# Shaping a nanobody against a bacterial calcium-binding protein

The target is a bacterial calcium-binding protein, or possibly one domain of it: MPQLVHTPNSQLAGLFTMMEDNLRLPFETEIFGLKVTVERIDLTEGDEIVAVCKRSGKRQKVPILDLSLPSPPPEGAEWIAAYRYWRRGLQ

The starting binder is a nanobody of 116 residues: EVQLVESGGGLVQPGRSLTLSCAASGFTLSGADAGWYRQAPGKQRELVAAIVGESLNYADSVKGRFTISRDNAKNSIYLQMNSLRPEDTALYYCAALVEEDERIYWGQGTQVTVSS

The two are predicted to dock like this:
């Protein structure tokens, strides 16, 4: 069990915790030119941070890195940038 | 495996036309929200044109010049770009929301350069 302390999942959990604590929610953005509301974030079993978005009465989990940020970005958006940078390092 | 593959980019003179193509595999594009985004150096990726349900959405800067279309038999979308301007120079990406994966997939992009 000690190996879990040194895995990407451990770093991802830290990034998720910082994002969860600091990202101002809800915020609005657009997907394909339609407004969506980001209501919360989740960490999936596939080790991906997703945004829980509402559009037209439905909720969808969309990878947070696939969303355009509004201008100005929400408070705490620097943690989305940190997550993007961390994901690039996994390449 | 889901893939989106763009083609049709190139170097063209201002005022000319290009058609971009995006072929989808691993999912059915019919009924999917899909479209084109572009990114110029130093700028954010921006929406160009999209098909969402039965609606078409265009960026203001391309309205009247660009047309998005879908050919379900070829599982493809297209971007007809007329009256090209130097400011249209960018890497153009195809994107689609795959509902069963709850995820937007992106192609690798095709470069459009509009220069004299």
């Amino acid at each position: 069990m000690p190996q879990l302390v040194h895995t990407p999942n451990s770093q991802l959990a830290g990034l998720f915790t910082m994002m969860e604590d600091n990202l101002r929610l809800p915020f609005e953005t657009e997907i394909f030119g339609l407004k969506v509301t980001v209501e919360r974030i989740d960490l999936t079993e596939g080790d991906e941070i997703v945004a829980v978005c509402k559009r037209s009465g439905k909720r969808q989990k969309v990878p947070i890195l696939d969303l355009s940020l509004p201008s100005p970005p929400p408070e705490g958006a620097e943690w989305i940038a940190a997550y993007r940078y961390w994901r690039r390092g996994l390449q | 495996e889901v893939q989106l593959v763009e083609s049709g980019g190139g170097l063209v003179q201002p005022g000319r036309s290009l058609t971009l193509s995006c072929a989808a595999s691993g999912f059915t594009l019919s009924g999917a929200d899909a479209g084109w985004y572009r990114q110029a150096p130093g700028k954010q990726r921006e929406l160009v044109a999209a098909i969402v349900g039965e609606s078409l959405n265009y960026a203001d800067s391309v309205k009247g010049r660009f047309t998005i279309s879908r050919d379900n038999a070829k599982n493809s979308i297209y971007l007809q770009m007329n009256s090209l301007r130097p400011e249209d120079t960018a890497l153009y990406y195809c994107a689609a929301l795959v509902e069963e994966d709850e995820r937007i997939y992106w192609g690798q992009g095709t470069q459009v350069t509009v220069s004299s």

Residues are numbered sequentially along each chain, not by an antibody scheme. Nothing here has been measured: all structures and all effects on binding are a model's predictions.

The site consists mostly of strands and loops. Target Phe32 projects from a loop and lies against binder Asp33, Tyr37, Leu47, Ala50, Val52 and Ala95, while binder Tyr37 and Asn57 hydrogen-bond to its backbone. Nearby is a positively charged stretch of the target containing Arg55, Lys58, Arg59 and Lys61.

The nanobody meets this surface with its framework and its binding loops, CDR1, CDR2 and CDR3. Asp33 in CDR1 forms a salt bridge with target Arg55. In CDR3, Leu97 rests on target Gln60 and Arg103 pairs with target Glu48. Each candidate is built on the best design so far and compared with it.

## Binder positions 33 and 104, around target Phe32

The Asp33Met + Ile104Leu candidate's predicted binding parallels that of the starting design. Met33 gives up the salt bridge to target Arg55 and lies against target Phe32 and Leu34. In CDR3, where Ile104 only grazes the surface, Leu104 meets target Phe32 and Val62. Added hydrophobic contact may offset the lost charge pair. Neither mutation is kept.

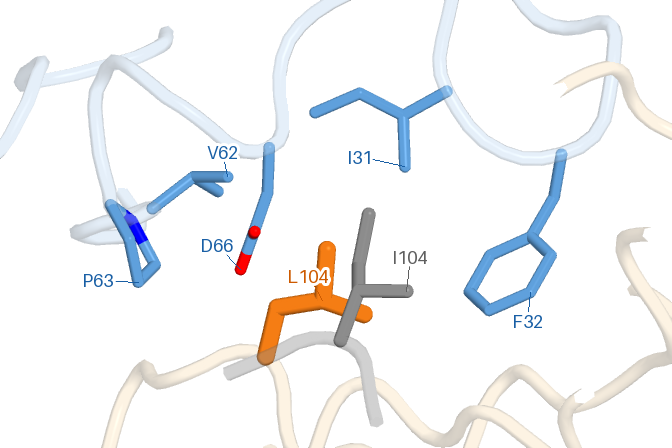
Ile104Leu beside target Ile31, Phe32, Val62 and Asp66, with the old side chain gray, the new one orange and target residues blue. These views use one predicted model apiece and draw its polar contacts as dashes; the text counts only contacts that most of the models share.

Predicted affinity following Asp33Glu + Ile104Val turns out far higher. Glu33 keeps the contacts with target Phe32 and Arg55. Val104 settles against target Phe32 and Val62 and forms a backbone hydrogen bond with target Lys61, while binder Glu102 gains a salt bridge to target Arg59. Valine favors an extended backbone and may help CDR3 pair with the target strand, although the credit cannot be divided between the mutations. Both are carried forward.

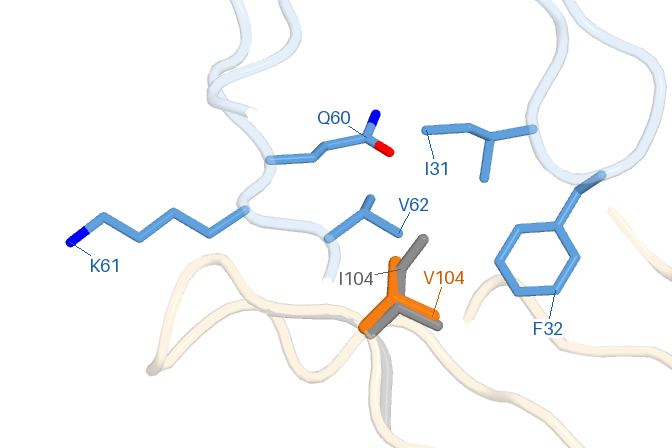
Ile104Val near target Phe32, Lys61 and Val62, with the old binder laid onto the new pose.

Following Val104Glu, the modelled complex is far less stable. Glu104 retains the backbone bond and the contact with target Val62 but leaves target Phe32, and binder Glu102 loses its salt bridge. A carboxylate is probably costly to place among these nonpolar side chains, so Val104 stays.

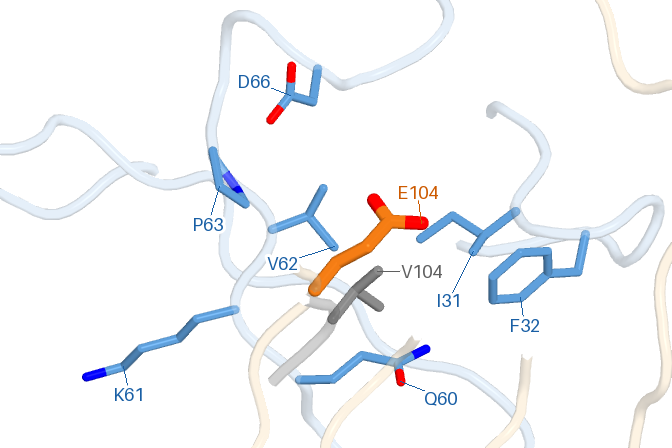
Val104Glu among target residues including Phe32, Lys61, Val62 and Asp66.

The Glu102Asp + Val104Phe candidate is predicted to bind far more weakly than the best design so far. Phe104 keeps valine's contacts and adds target Ile31. The shorter Asp102 holds its backbone bond to target Lys61 but lets go of Arg59, and binder Gln44 loses a hydrogen bond to target Leu69. Either the lost charge pair or the bulky ring could be responsible.

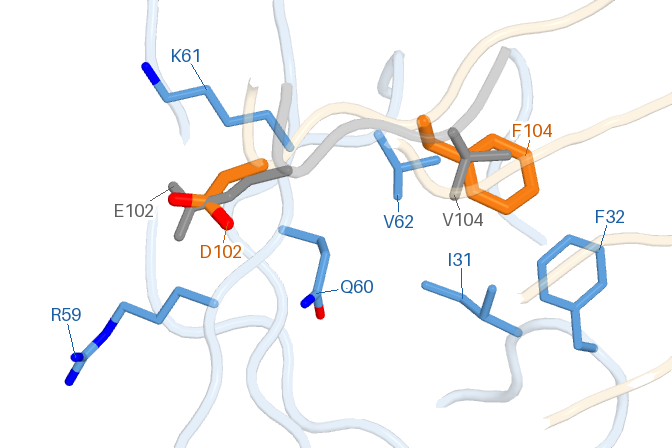
Glu102Asp + Val104Phe with target Ile31, Phe32, Arg59, Lys61 and Val62.

## CDR1 and its neighbors

Computed affinity after Glu33Trp is far lower. Tryptophan spreads over target Ile31, Phe32, Leu34 and Arg55, but cannot form glutamate's salt bridge. The bridges from binder Glu99 to target Lys58 and from binder Glu102 to target Arg59 also disappear. Covering more surface apparently does not repay this disturbance.

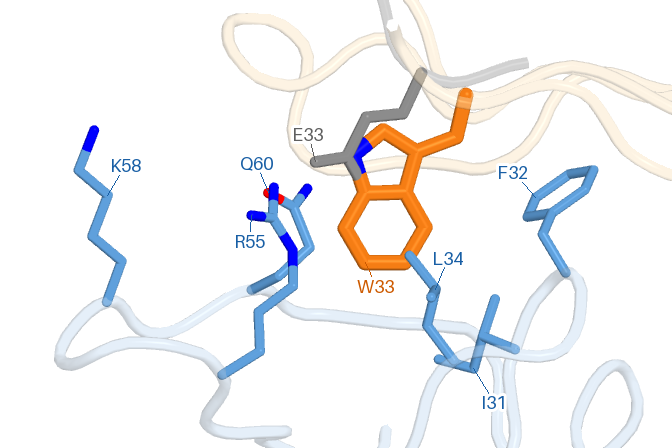
Glu33Trp beside target Ile31, Phe32, Leu34 and Arg55.

With Glu33Leu + Gly35Phe, the complex is expected to be much less stable. The model cannot place this binder reliably, so there are no new contacts to read. Leucine removes the charge facing target Arg55, and a ring replacing Gly35, which only brushes target Phe32, might take up room that the target residue needs.

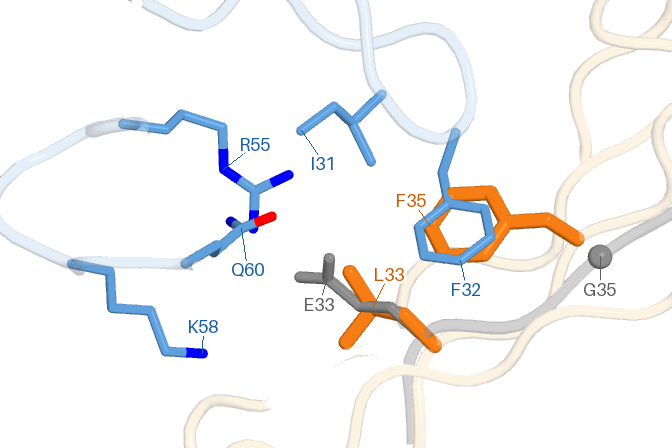
Glu33Leu + Gly35Phe laid onto the earlier design's pose, near target Phe32, Arg55 and Lys58.

In predicted binding, Glu33Asp + Ala34Met falls far short of the best design so far. Asp33 still contacts target Phe32 and pairs with Arg55, and Met34, like alanine, hardly reaches the target. Binder Val104 loses contact with target Phe32 as binder Val52 gains it. These small shifts do not explain so large a drop.

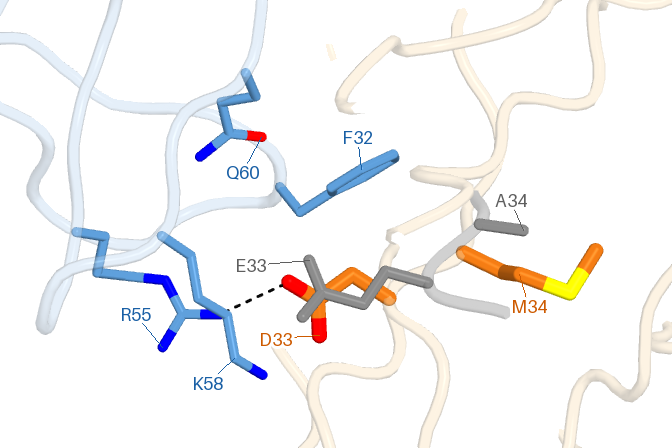
Glu33Asp + Ala34Met with target Phe32, Arg55, Lys58 and Gln60.

## CDR3, the target strand and the rim around Phe32

Modelled affinity following Ala34Thr + Leu97Tyr comes out higher. Tyr97 keeps leucine's contact with target Gln60, reaches Lys58 and hydrogen-bonds to the backbone of Arg59. Binder Glu33 gains a hydrogen bond to target Gln60, and framework Gln44 and Trp106 meet target Ser68 and Pro63, respectively, though binder Glu99 loses its salt bridge. Thr34 remains peripheral, so tyrosine, which combines a ring with a hydroxyl, is the likelier contributor, but it is not tested alone. Both mutations are kept.

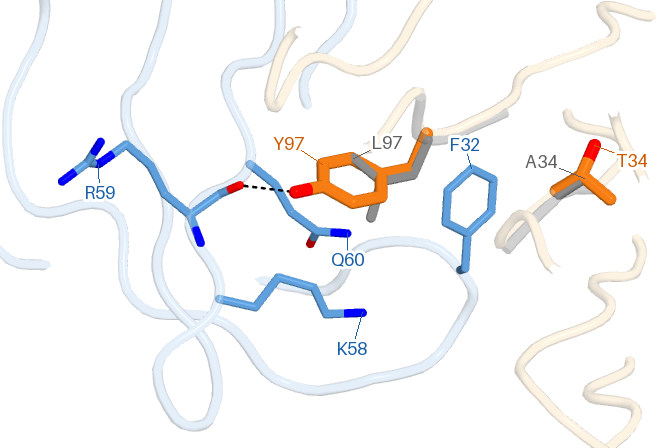
Ala34Thr + Leu97Tyr with target Phe32, Lys58, Arg59 and Gln60.

After Ala96Phe, the computed complex is less stable. Despite its size, this CDR3 ring makes no more contact with target Phe32 than alanine does, and binder Gln44 slips off target Ser68. The contacts say little about why, though the ring may be crowding the nanobody itself.

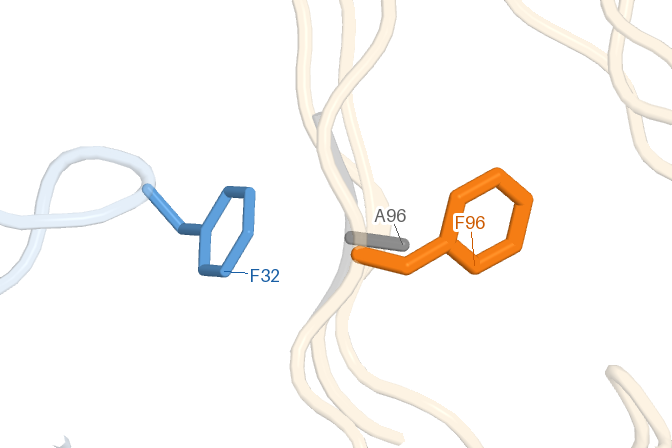
Ala96Phe near target Phe32.

The Glu102Thr candidate is predicted to underperform the best design so far by a wide margin. Glutamate lies along target Arg59, pairs with its charge and makes a backbone bond to target Lys61. Threonine merely rests against Lys61, and binder Glu33 and Tyr97 both lose hold of target Lys58. This suggests that Glu102 anchors CDR3 on the strand.

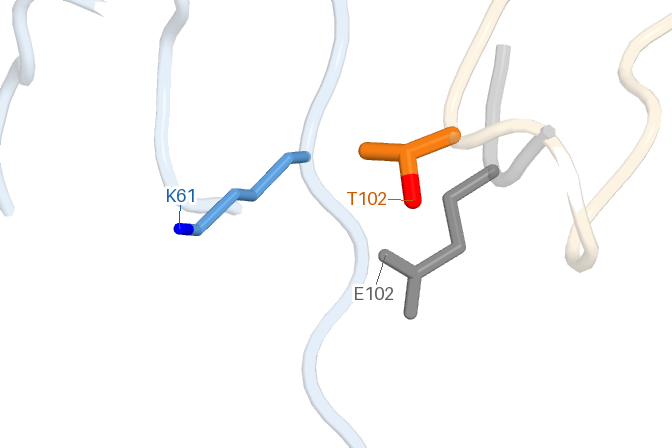
Glu102Thr beside target Lys61, with the old binder laid onto the new pose.

Expected affinity following Thr34Ile + Ala50Val is lower. Position 34 stays marginal, and Val50 in CDR2 touches target Phe32 as alanine does. However, binder Asn57 loses its hydrogen bond to that residue's backbone, and binder Glu33 and Tyr97 lose target Lys58. The larger valine may nudge the target loop, though Ile34 could also contribute.

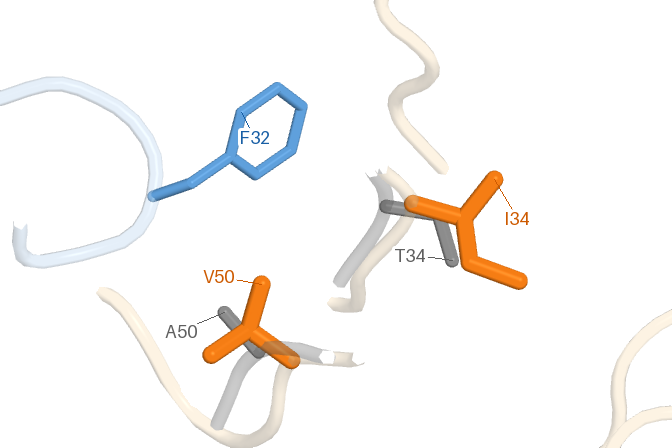
Thr34Ile + Ala50Val around target Phe32.

Following Val52Leu + Glu102Ala, the predicted complex is far less stable. In CDR2, Leu52 adds target Phe32 to valine's contact with target Leu34. Ala102 keeps the backbone bond but loses target Arg59, and binder Val104 comes away from target Phe32. The missing acid is a plausible cause, although the pair leaves this open.

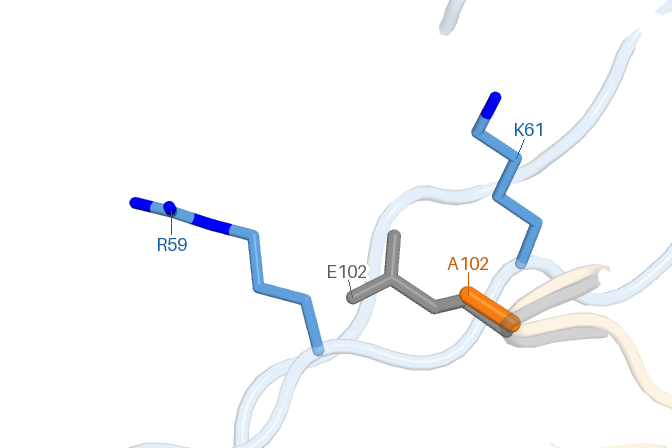
Glu102Ala with target Arg59 and Lys61.

The Glu102Gly candidate's modelled binding trails far behind the best design so far. The backbone bond to target Lys61 survives, but no side chain remains to engage Arg59. Framework Arg45 and Trp106 also stop pressing on target Asp66 and Pro63, respectively. Backbone pairing alone seems insufficient here.

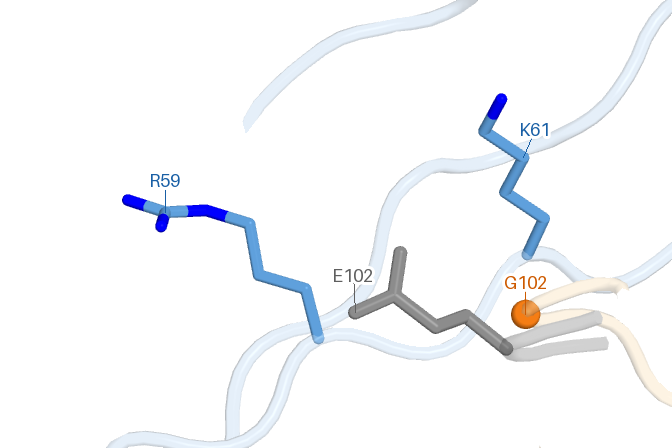
Glu102Gly with target Arg59 and Lys61.

Predicted affinity with Glu102Asp alone turns out lower. This time aspartate keeps both the salt bridge to target Arg59 and the backbone bond, but it no longer lies along the arginine, and binder Arg103 loses contact with target Lys61. The penalty is milder than for threonine or glycine, suggesting that both charge and length matter. Glu102 stays.

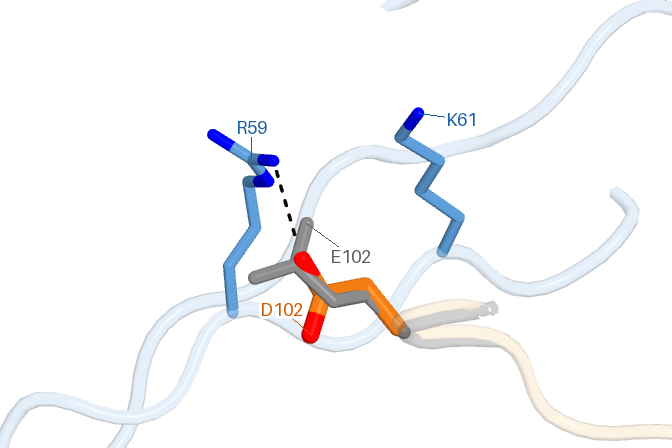
Glu102Asp with target Arg59 and Lys61.

## The edges and center of the interface

Following Thr34Phe + Asp101Glu, the modelled complex is about equally stable. Before and after, binder position 34 only skims target Phe32, and position 101 in CDR3 scarcely reaches target Lys61. Binder Arg45 loses a hydrogen bond to target Ser68 at no evident net cost. Neither side chain appears to engage the target, and neither mutation is kept.

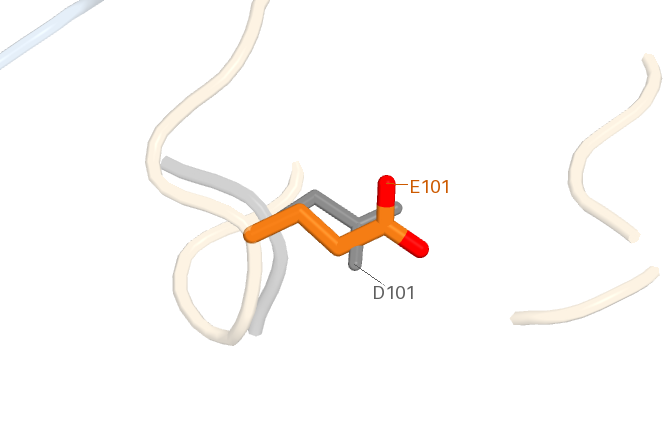
Asp101Glu, with no target residue close enough to be drawn.

The Glu33Arg + Ala95Leu candidate's computed binding is far weaker than that of the best design so far, and no dependable pose emerges. In that design, Glu33 pairs with target Arg55 and Lys58, while Ala95 in CDR3 touches target Phe32. Arginine could repel the basic residues and leucine could crowd the ring, but both explanations are conjecture.

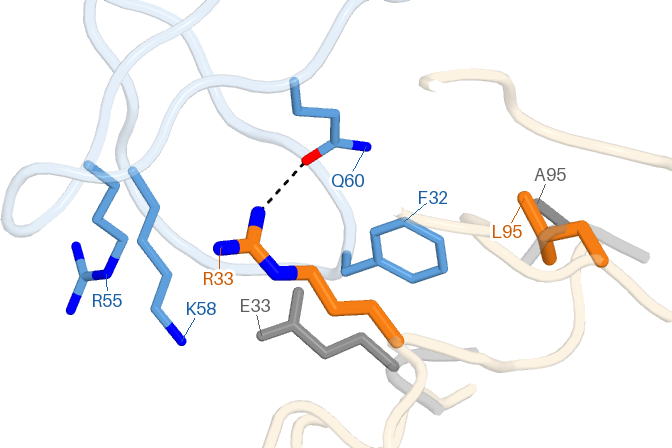
Glu33Arg + Ala95Leu with target Phe32, Arg55, Lys58 and Gln60.

Affinity after Glu33His + Tyr97Asn is predicted to be far lower. His33 keeps only the contact with target Phe32. Asn97 touches that ring and hydrogen-bonds to target Gln60, but gives up tyrosine's hold on target Lys58 and Arg59. Binder Glu102 also loses its backbone bond. Together the mutations seem to loosen the polar network along the strand.

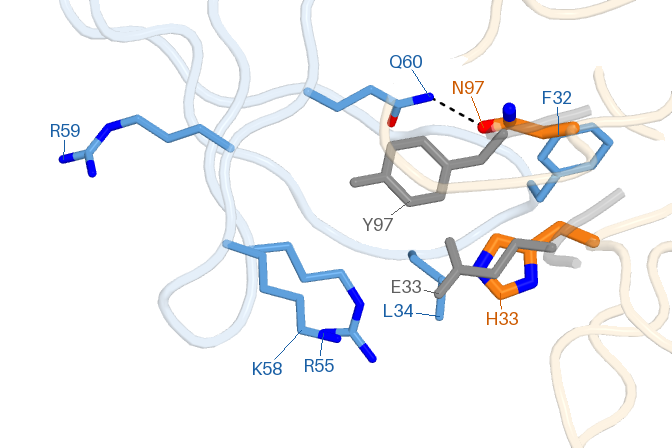
Glu33His + Tyr97Asn with target Phe32, Arg55, Lys58, Arg59 and Gln60.

Following Arg103Tyr, the computed complex is more stable. This CDR3 position gives up its salt bridge to target Glu48, stays against target Lys61 and now also meets Pro63. Aromatic rings pack well against proline, and removing a positive charge beside a lysine may help too. That apparently outweighs binder Glu33 and Tyr97 losing target Lys58, and binder Val104 losing target Phe32. Tyr103 is carried forward.

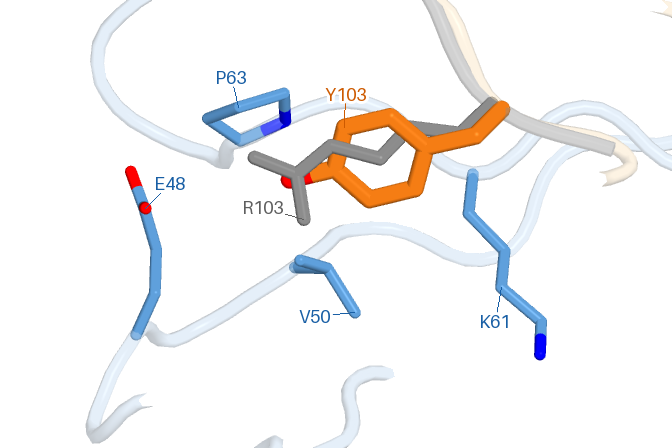
Arg103Tyr among target Glu48, Val50, Lys61 and Pro63.

The Ala95Trp candidate's predicted binding falls far below the best design so far, and the model finds no convincing way to seat it. Alanine's methyl group lies directly against target Phe32, so tryptophan probably fills the space that ring occupies. Ala95 stays.

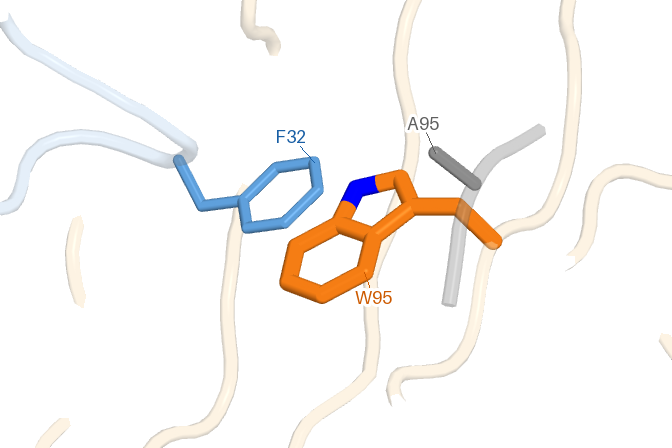
Ala95Trp beside target Phe32.

## The whole interface

The best design overall carries Asp33Glu + Ala34Thr + Leu97Tyr + Arg103Tyr + Ile104Val. It is predicted to bind far better than the starting nanobody, with a confidently modelled interface.

Its sequence is: EVQLVESGGGLVQPGRSLTLSCAASGFTLSGAETGWYRQAPGKQRELVAAIVGESLNYADSVKGRFTISRDNAKNSIYLQMNSLRPEDTALYYCAAYVEEDEYVYWGQGTQVTVSS

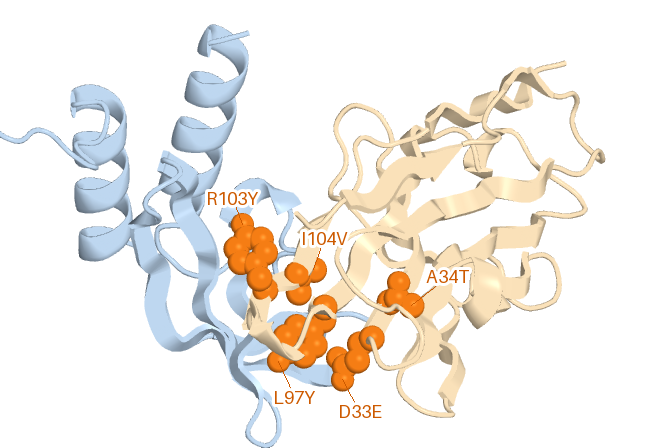
The whole final complex, with the target pale blue, the binder pale orange and side chains that differ from the start as orange spheres.

The predictions favor a binder that leaves room for target Phe32. Binder Tyr37, Leu47 and the small Ala50 and Ala95 surround the ring, while Tyr37 and Asn57 hold its backbone. Beside them, the favored residue at binder position 33 is glutamate, reaching target Arg55 and Gln60, although methionine paired with Leu104 is tolerated in the starting design.

Along the target strand, the predictions favor tyrosine at binder position 97, glutamate at 102 for target Arg59, tyrosine at 103 for target Lys61 and Pro63, and a compact, nonpolar valine at 104 for target Val62. The backbones of binder 102 and 104 pair with target Lys61, and framework Gln44, Arg45 and Trp106 extend the interface over target Pro63, Asp66, Ser68 and Leu69.

The predictions disfavor bulk at binder positions 95 and 96, tryptophan at 33, a shorter or uncharged residue at 102, and an acid at 104. Larger residues at 35 and 50 and a positive charge at 33 are also suspect, though each is tested only alongside another mutation. Binder positions 34 and 101 offer little direct contact. Extra hydrophobic surface alone is a poor guide: the favored designs keep the pocket open for target Phe32 and CDR3 paired with the basic strand.